# Substitutions in a minibinder against the zebrafish caspase a pyrin domain

The target was the pyrin domain of caspase a from Danio rerio.

Target sequence: HLQDALSNIGADNLRRFQSRLGDRKQEPRVRKSTIEKLKDEIDLVDLLVNTFTSDAVSVTVDILRGIKCNAVAE

Starting binder sequence: SLEALLRRLRRRLERQKRQGRRDLTRFIREDRRTRSEGDFDFEYTMLRLVFVALVRHTERRIRAVRAAMHGGGAAAVAAALNNNN

In silico complex, binder last:
């Protein structure tokens, strides 16, 4: 069924999300080695909240928009 | 003071809830045309999880401050009074 294809698309989006998170140039930055040690989505979410605090939601939106389209919009 | 900190944290929690709901609603409205249901579900799930985690983080701080006001602070004061007297 198509469910497996949709799960694979989600895994690609997660990898892209993590890559963009590690590539951010704005402070605070997250080391790629820290990202590689994350075990699941819950650990990733905790990292985002601990790193970005009140900005966590807006940073998440920024990263997600970069996945959907080229994030050159400033 | 702990009471002032507790008040500030409660105001921060209300702001976080209001802003987070606004951001989620705007994201859904702006991205109504979804090419893949799976991509939208991932995006929405990530945003929702981050929002919930942020609210839970602030709630944990509130509980810790309340505990310090009622338990941790009392124990420290009792220990100091025993040394004093």
């Amino acid at each position: 069924h198509l469910q497996d294809a949709l799960s694979n698309i989600g895994a690609d989006n997660l990898r892209r999300f993590q890559s963009r998170l590690g590539d951010r140039k704005q402070e605070p930055r997250v080391r790629k080695s820290t990202i590689e040690k994350l075990k699941d989505e819950i650990d990733l979410v905790d990292l985002l909240v601990n790193t970005f605090t009140s900005d966590a939601v807006s940073v998440t939106v920024d990263i997600l928009r970069g996945i959907k389209c080229n994030a050159v919009a400033e | 003071s702990l009471e002032a900190l507790l008040r500030r944290l409660r105001r921060r929690l209300e702001r976080q809830k209001r802003q987070g709901r606004r951001d989620l609603t705007r994201f859904i409205r702006e991205d109504r045309r979804t090419r893949s249901e799976g991509d939208f579900d991932f995006e929405y799930t990530m945003l929702r999880l981050v929002f919930v985690a942020l609210v839970r983080h602030t709630e944990r701080r509130i509980r810790a401050v309340r505990a310090a006001m009622h338990g941790g602070g009392a124990a420290a004061v009792a220990a100091a009074l025993n040394n004093n007297n």

Every structure and binding effect described here was computed rather than measured.

## 1. G38W

G38, in the binder's second helix, only grazed target L6. The substitution G38W was flagged as probably loosening predicted binding relative to the starting design and was dropped.

The tryptophan reached target N13, I67 and A71, but binder M46 lost contact with target L44. The added bulk may have shifted the helix, trading an existing contact for new ones.

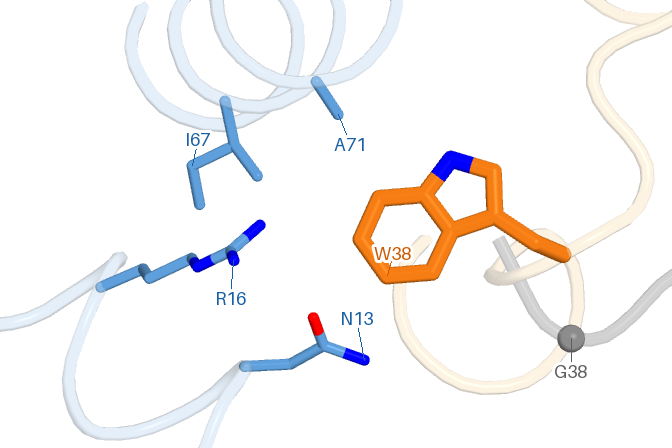
G38W near target N13, R16, I67 and A71, with the old binder overlaid on the new pose (old residue gray, new side chain orange, target residues blue). Each close-up shows one of several predicted models, with close polar atoms joined by dashes; the text goes by what most predictions agree on, which may be fewer bonds.

## 2. F42T

Binder F42, a turn further along, lay against target N13, L14, F17 and L64. Binding was evaluated for F42T, which was predicted to make little difference, so phenylalanine stayed.

Threonine merely brushed target G10, while the binder's first helix gained contacts with target S54, S58 and R65. These may have compensated for the missing ring.

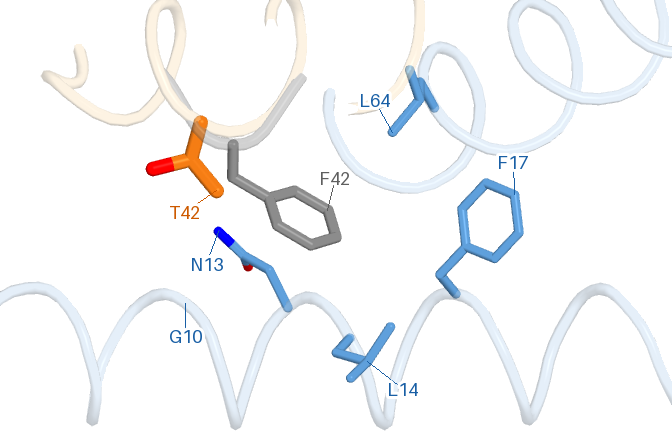
F42T with target G10, N13, L14, F17 and L64.

## 3. V50F

V50, in the binder's second helix, sat among target V45, A56, V57 and T60. In terms of predicted binding, V50F made the binder far inferior to the starting design, and it was discarded.

The variant could not be placed reliably on the target. A plausible explanation is that a hollow suited to valine had no room for an aromatic ring.

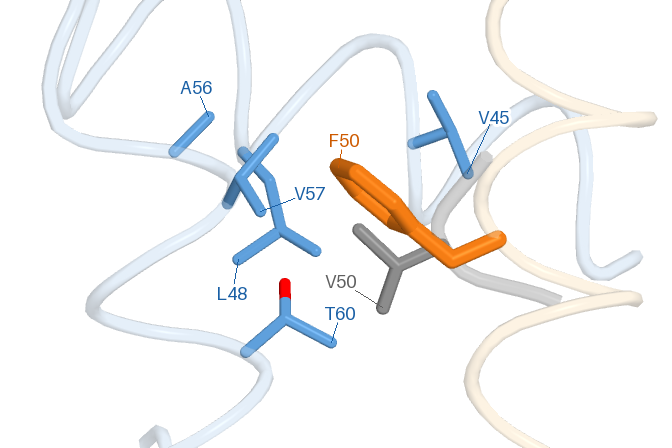
V50F with target V45, L48, A56, V57 and T60, the old binder overlaid on the new pose.

## 4. M46F

Binder M46, on the same helical face, touched target F17 and L44. With M46F, the binder was expected to hold the target more avidly, and this variant became the best design so far.

Phenylalanine kept both contacts and added target V45, L48 and T60. Its broad, rigid ring probably filled this largely hydrophobic patch better than methionine, even though binder F42 and L49 lost touch with target L14 and V45, respectively.

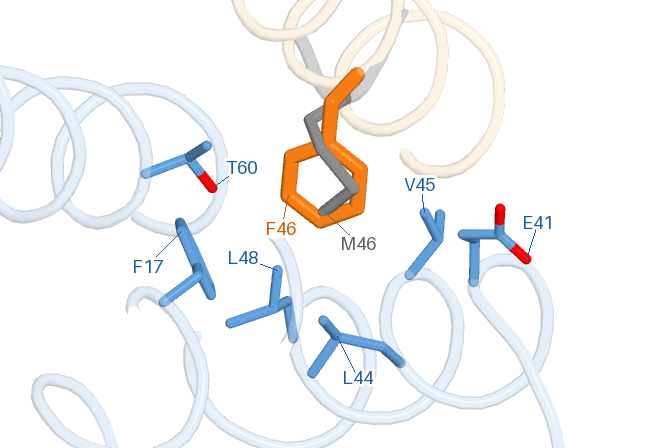
M46F with target F17, E41, L44, V45, L48 and T60.

## 5. D39T, E43W and L54N

In the binder's second helix, D39 hydrogen-bonded to target N13, E43 rested on target L64, and L54 met target V49. Evaluated together, D39T, E43W and L54N gave a binder modelled as about as tight as the best design so far. None was kept.

T39 lost the hydrogen bond, while W43 spread across target N13, F17 and L64. N54 stayed against target V49 and hydrogen-bonded to the backbone of target T53. Gains and losses may have cancelled.

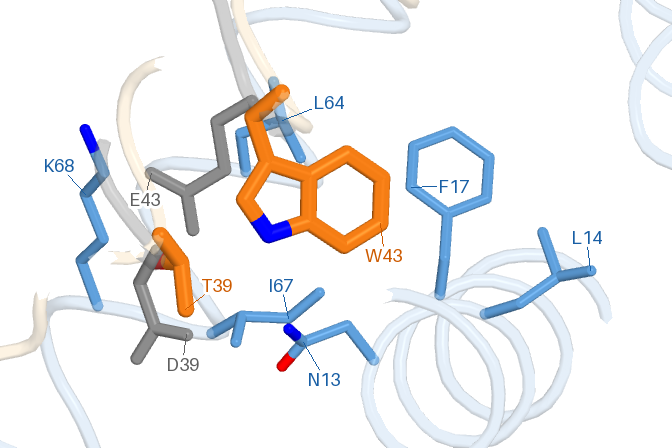
E43W and D39T with target N13, L14, F17, L64, I67 and K68.

## 6. F27Y, F46M and H57Q

Binder F27, in the first helix, touched target L64; in the second, F46 filled the patch by target F17 and H57 met target V49. F27Y, F46M and H57Q left predicted binding on par with the best design so far and were set aside.

The restored methionine contacted only target F17. However, Y27 added target V61 and a hydrogen bond to target K68, and Q57 hydrogen-bonded to target N50, possibly making up for the loss.

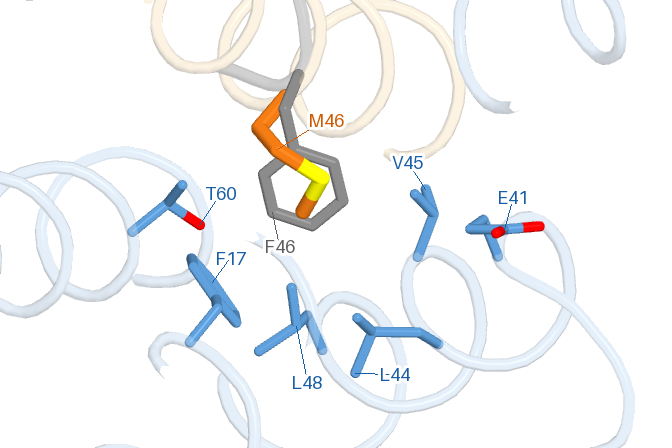
F46M with target F17, E41, L44, V45, L48 and T60.

## 7. D23E, D31H and F46M

In the binder's first helix, D23 touched target V57 and D31 had no lasting partner, while F46 in the second occupied its hydrophobic patch. The combination D23E, D31H and F46M was flagged as probably indistinguishable in computed binding from the best design so far, which was retained.

E23 extended to target V61, H31 hydrogen-bonded to target K68, and M46 met target F17, E41, L44 and V45. Again the accompanying substitutions may have offset the loss of the ring, though their effects could not be separated.

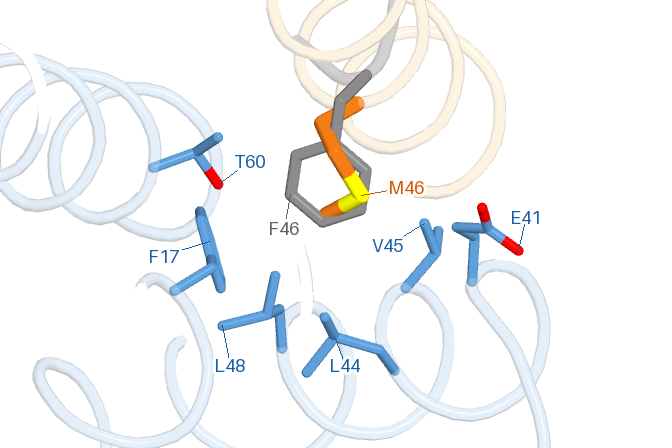
F46M in this variant, beside target F17, E41, L44, V45, L48 and T60.

## 8. F46Y, L47Q and N85H

Binder F46 and L47 shared target T60, with L47 also meeting target V61; N85, at the binder's tail, skimmed target T53. Binding was evaluated for F46Y, L47Q and N85H, which together were predicted to hurt it severely and were rejected.

No trustworthy arrangement of the complex emerged. Burying a hydroxyl and an amide against a mostly nonpolar surface may have been costly, but no single substitution could be blamed.

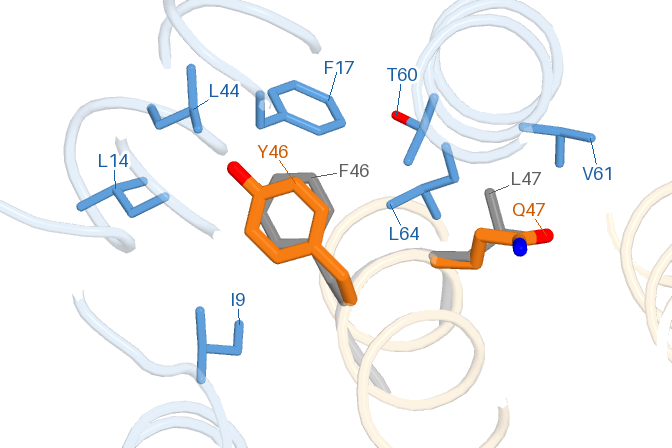
F46Y and L47Q with target I9, L14, F17, L44, T60, V61 and L64.

## 9. F27L, D31G and T34S

In the binder's first helix, F27 leaned on target L64, whereas D31 and T34 made no persistent contact. In terms of modelled binding, F27L, D31G and T34S made the binder inferior to the best design so far, and they were dropped.

Neither L27 nor G31 engaged the target, S34 only grazed target K68, and binder L54 lost target V49. Removing the ring may have mattered, as may introducing glycine, which tends to destabilize helices.

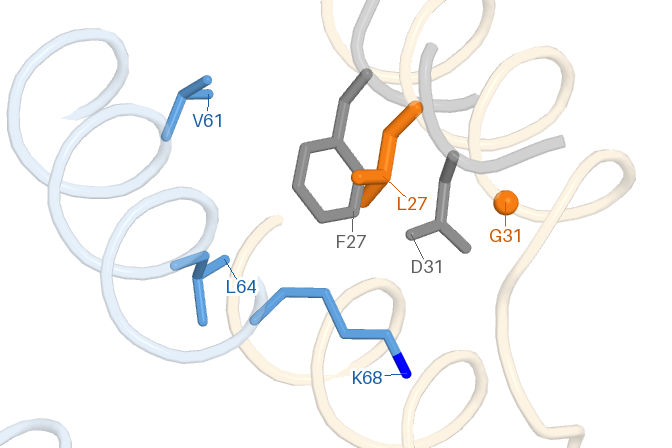
F27L and D31G with target V61, L64 and K68.

## 10. D23Y

Binder D23 lay against target V57. With D23Y, the binder was expected to bind less avidly than the best design so far, so aspartate stayed.

Tyrosine kept target V57 and added target S58. Binder R35 also came near the like-charged target K68, but that had occurred in variant 7 without a net penalty. The contacts did not clearly explain the decline.

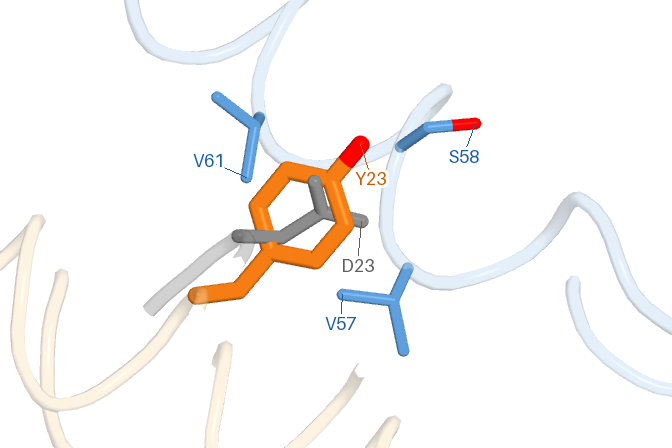
D23Y with target V57, S58 and V61.

## 11. D31W

Binder D31 still lacked a stable partner on the target. When D31W was evaluated, the resulting binder was predicted to be about as tight as the best design so far, and the substitution was not adopted.

Tryptophan lay against target K68, and binder D39 picked up target I9. A large ring resting on a flexible lysine probably buried too little surface to matter.

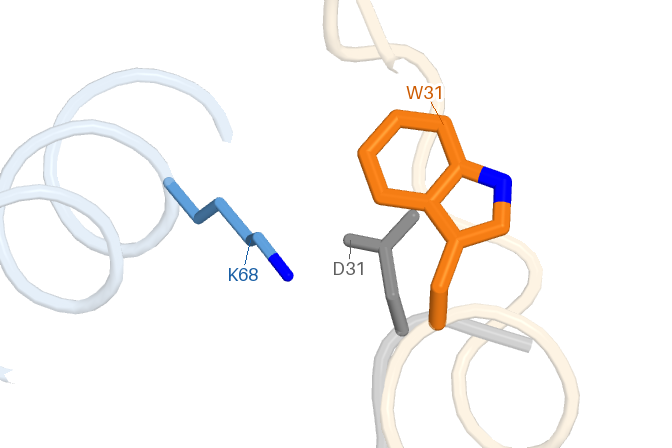
D31W with target K68.

## 12. Q16E, L49R and V55I

Binder Q16, in the first helix, lightly touched target S54; in the second, L49 brushed target V45 and V55 had no regular contact. Q16E, L49R and V55I gave a likely better binder in the predictions, and the variant became the best design so far.

R49 formed a salt bridge with target E41, which binder F46 now also touched. E16 hydrogen-bonded to target S54, while I55 remained uninvolved. Turning marginal contacts into complementary polar pairs probably helped, although no substitution was tested alone.

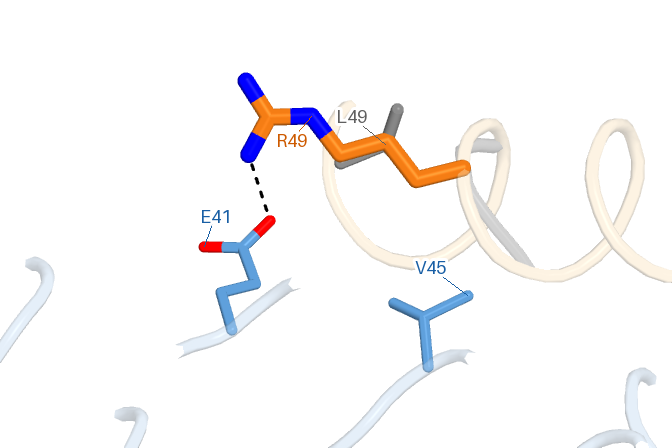
L49R with target E41 and V45.

## 13. R35Y

R35, in the loop between the binder's first two helices, lay against target K68, bringing positive charges together. R35Y was flagged as probably no different in predicted binding from the best design so far and was not kept.

Tyrosine removed the charge but scarcely reached target K68. Any relief from repulsion may have been offset by the lost packing.

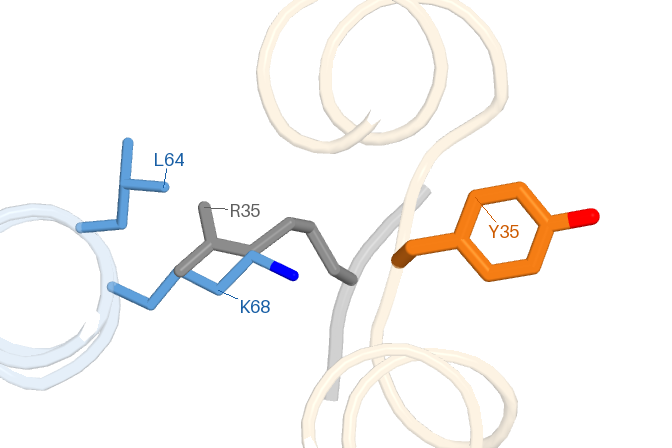
R35Y with target L64 and K68.

## 14. R35M

Binder R35 thus remained beside target K68. Binding was evaluated for R35M, which was computed to help, making this variant the best design so far.

Methionine preserved the packing against target K68 without the positive charge. Binder D31 gained a salt bridge with target R65 and binder L47 reached target V57, although binder D39 lost its hydrogen bond to target N13. The comparison with tyrosine suggests that removing the charge paid off when the contact was also maintained.

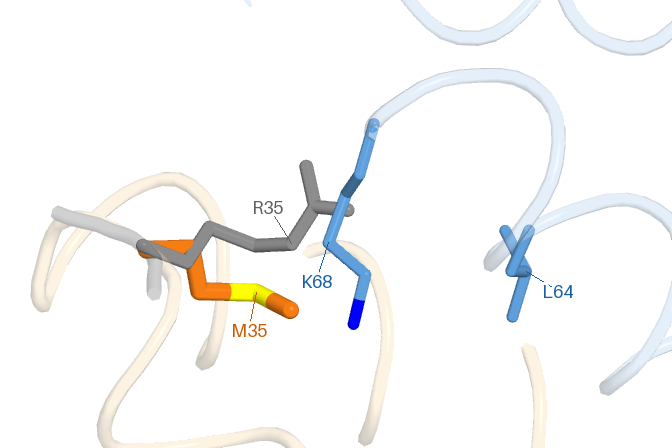
R35M with target L64 and K68.

## 15. T34S

T34, at the end of the binder's first helix, now hydrogen-bonded to target K68. In terms of predicted binding, T34S left the binder on par with the best design so far, and threonine stayed.

Serine made the same hydrogen bond, suggesting that threonine's extra methyl group contributed little.

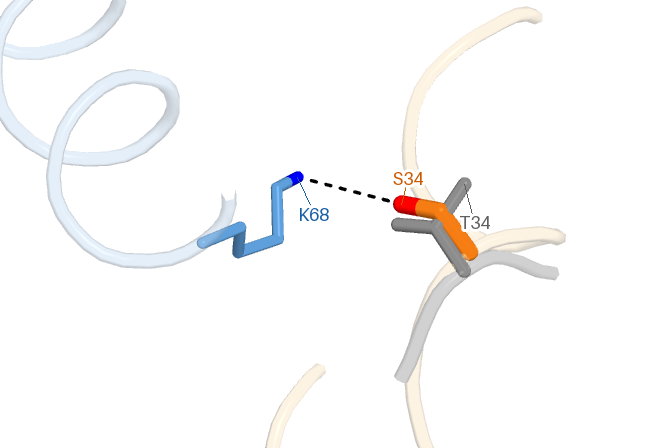
T34S with target K68.

## 16. L54K

Binder L54, in the second helix, rested against target V49 and S54. With L54K, the binder was predicted to bind far less avidly than the best design so far, and the substitution was rejected.

Lysine hydrogen-bonded to the backbone of target S54 but left target V49. Binder R12 and E16 also lost interactions with target S54, and binder L47 lost target V57. Asparagine here had kept the V49 contact and was tolerated within variant 5, so the likelier problem was the charge or the lost packing, rather than polarity itself.

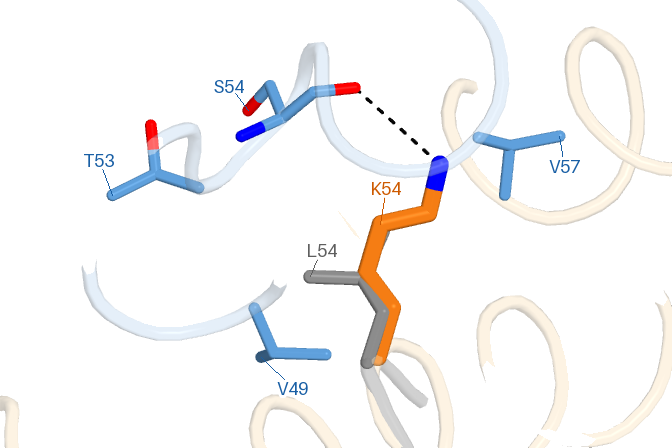
L54K with target V49, T53, S54 and V57.

## The final design and what the target favors

The best design overall was variant 14, carrying Q16E, R35M, M46F, L49R and V55I. It was predicted to bind far better than the starting design, with a confidently modelled interface.

Final binder sequence: SLEALLRRLRRRLEREKRQGRRDLTRFIREDRRTMSEGDFDFEYTFLRRVFVALIRHTERRIRAVRAAMHGGGAAAVAAALNNNN

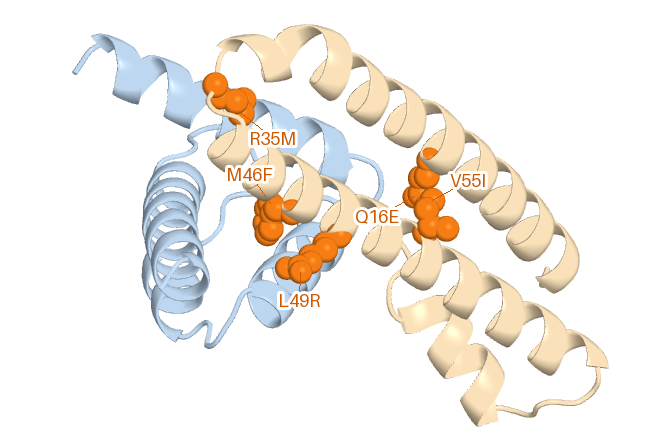
The final complex, with the target pale blue, the binder pale orange and side chains that differ from the start as orange spheres.

The predictions favor a hydrophobic face on the binder's second helix: phenylalanine at 46 against target F17, L44, V45 and L48, leucine at 47 against target V57, T60 and V61, a compact valine at 50, and leucine at 54 against target V49. Methionine at 46 kept pace only alongside other substitutions, while the ring at 42 appeared dispensable.

Around this core, they favor complementary polar partners: binder R49 for target E41 and binder E16 for target S54, whose benefit was seen only jointly and with V55I. At binder position 35, they favor an uncharged side chain that still lies against target K68.

They argue against bulky aromatic residues at binder positions 23, 38 and especially 50, and against lysine at 54. With less certainty about the individual causes, they also discourage adding polar groups at 46 and 47 together, or removing the ring at 27 while placing glycine at 31.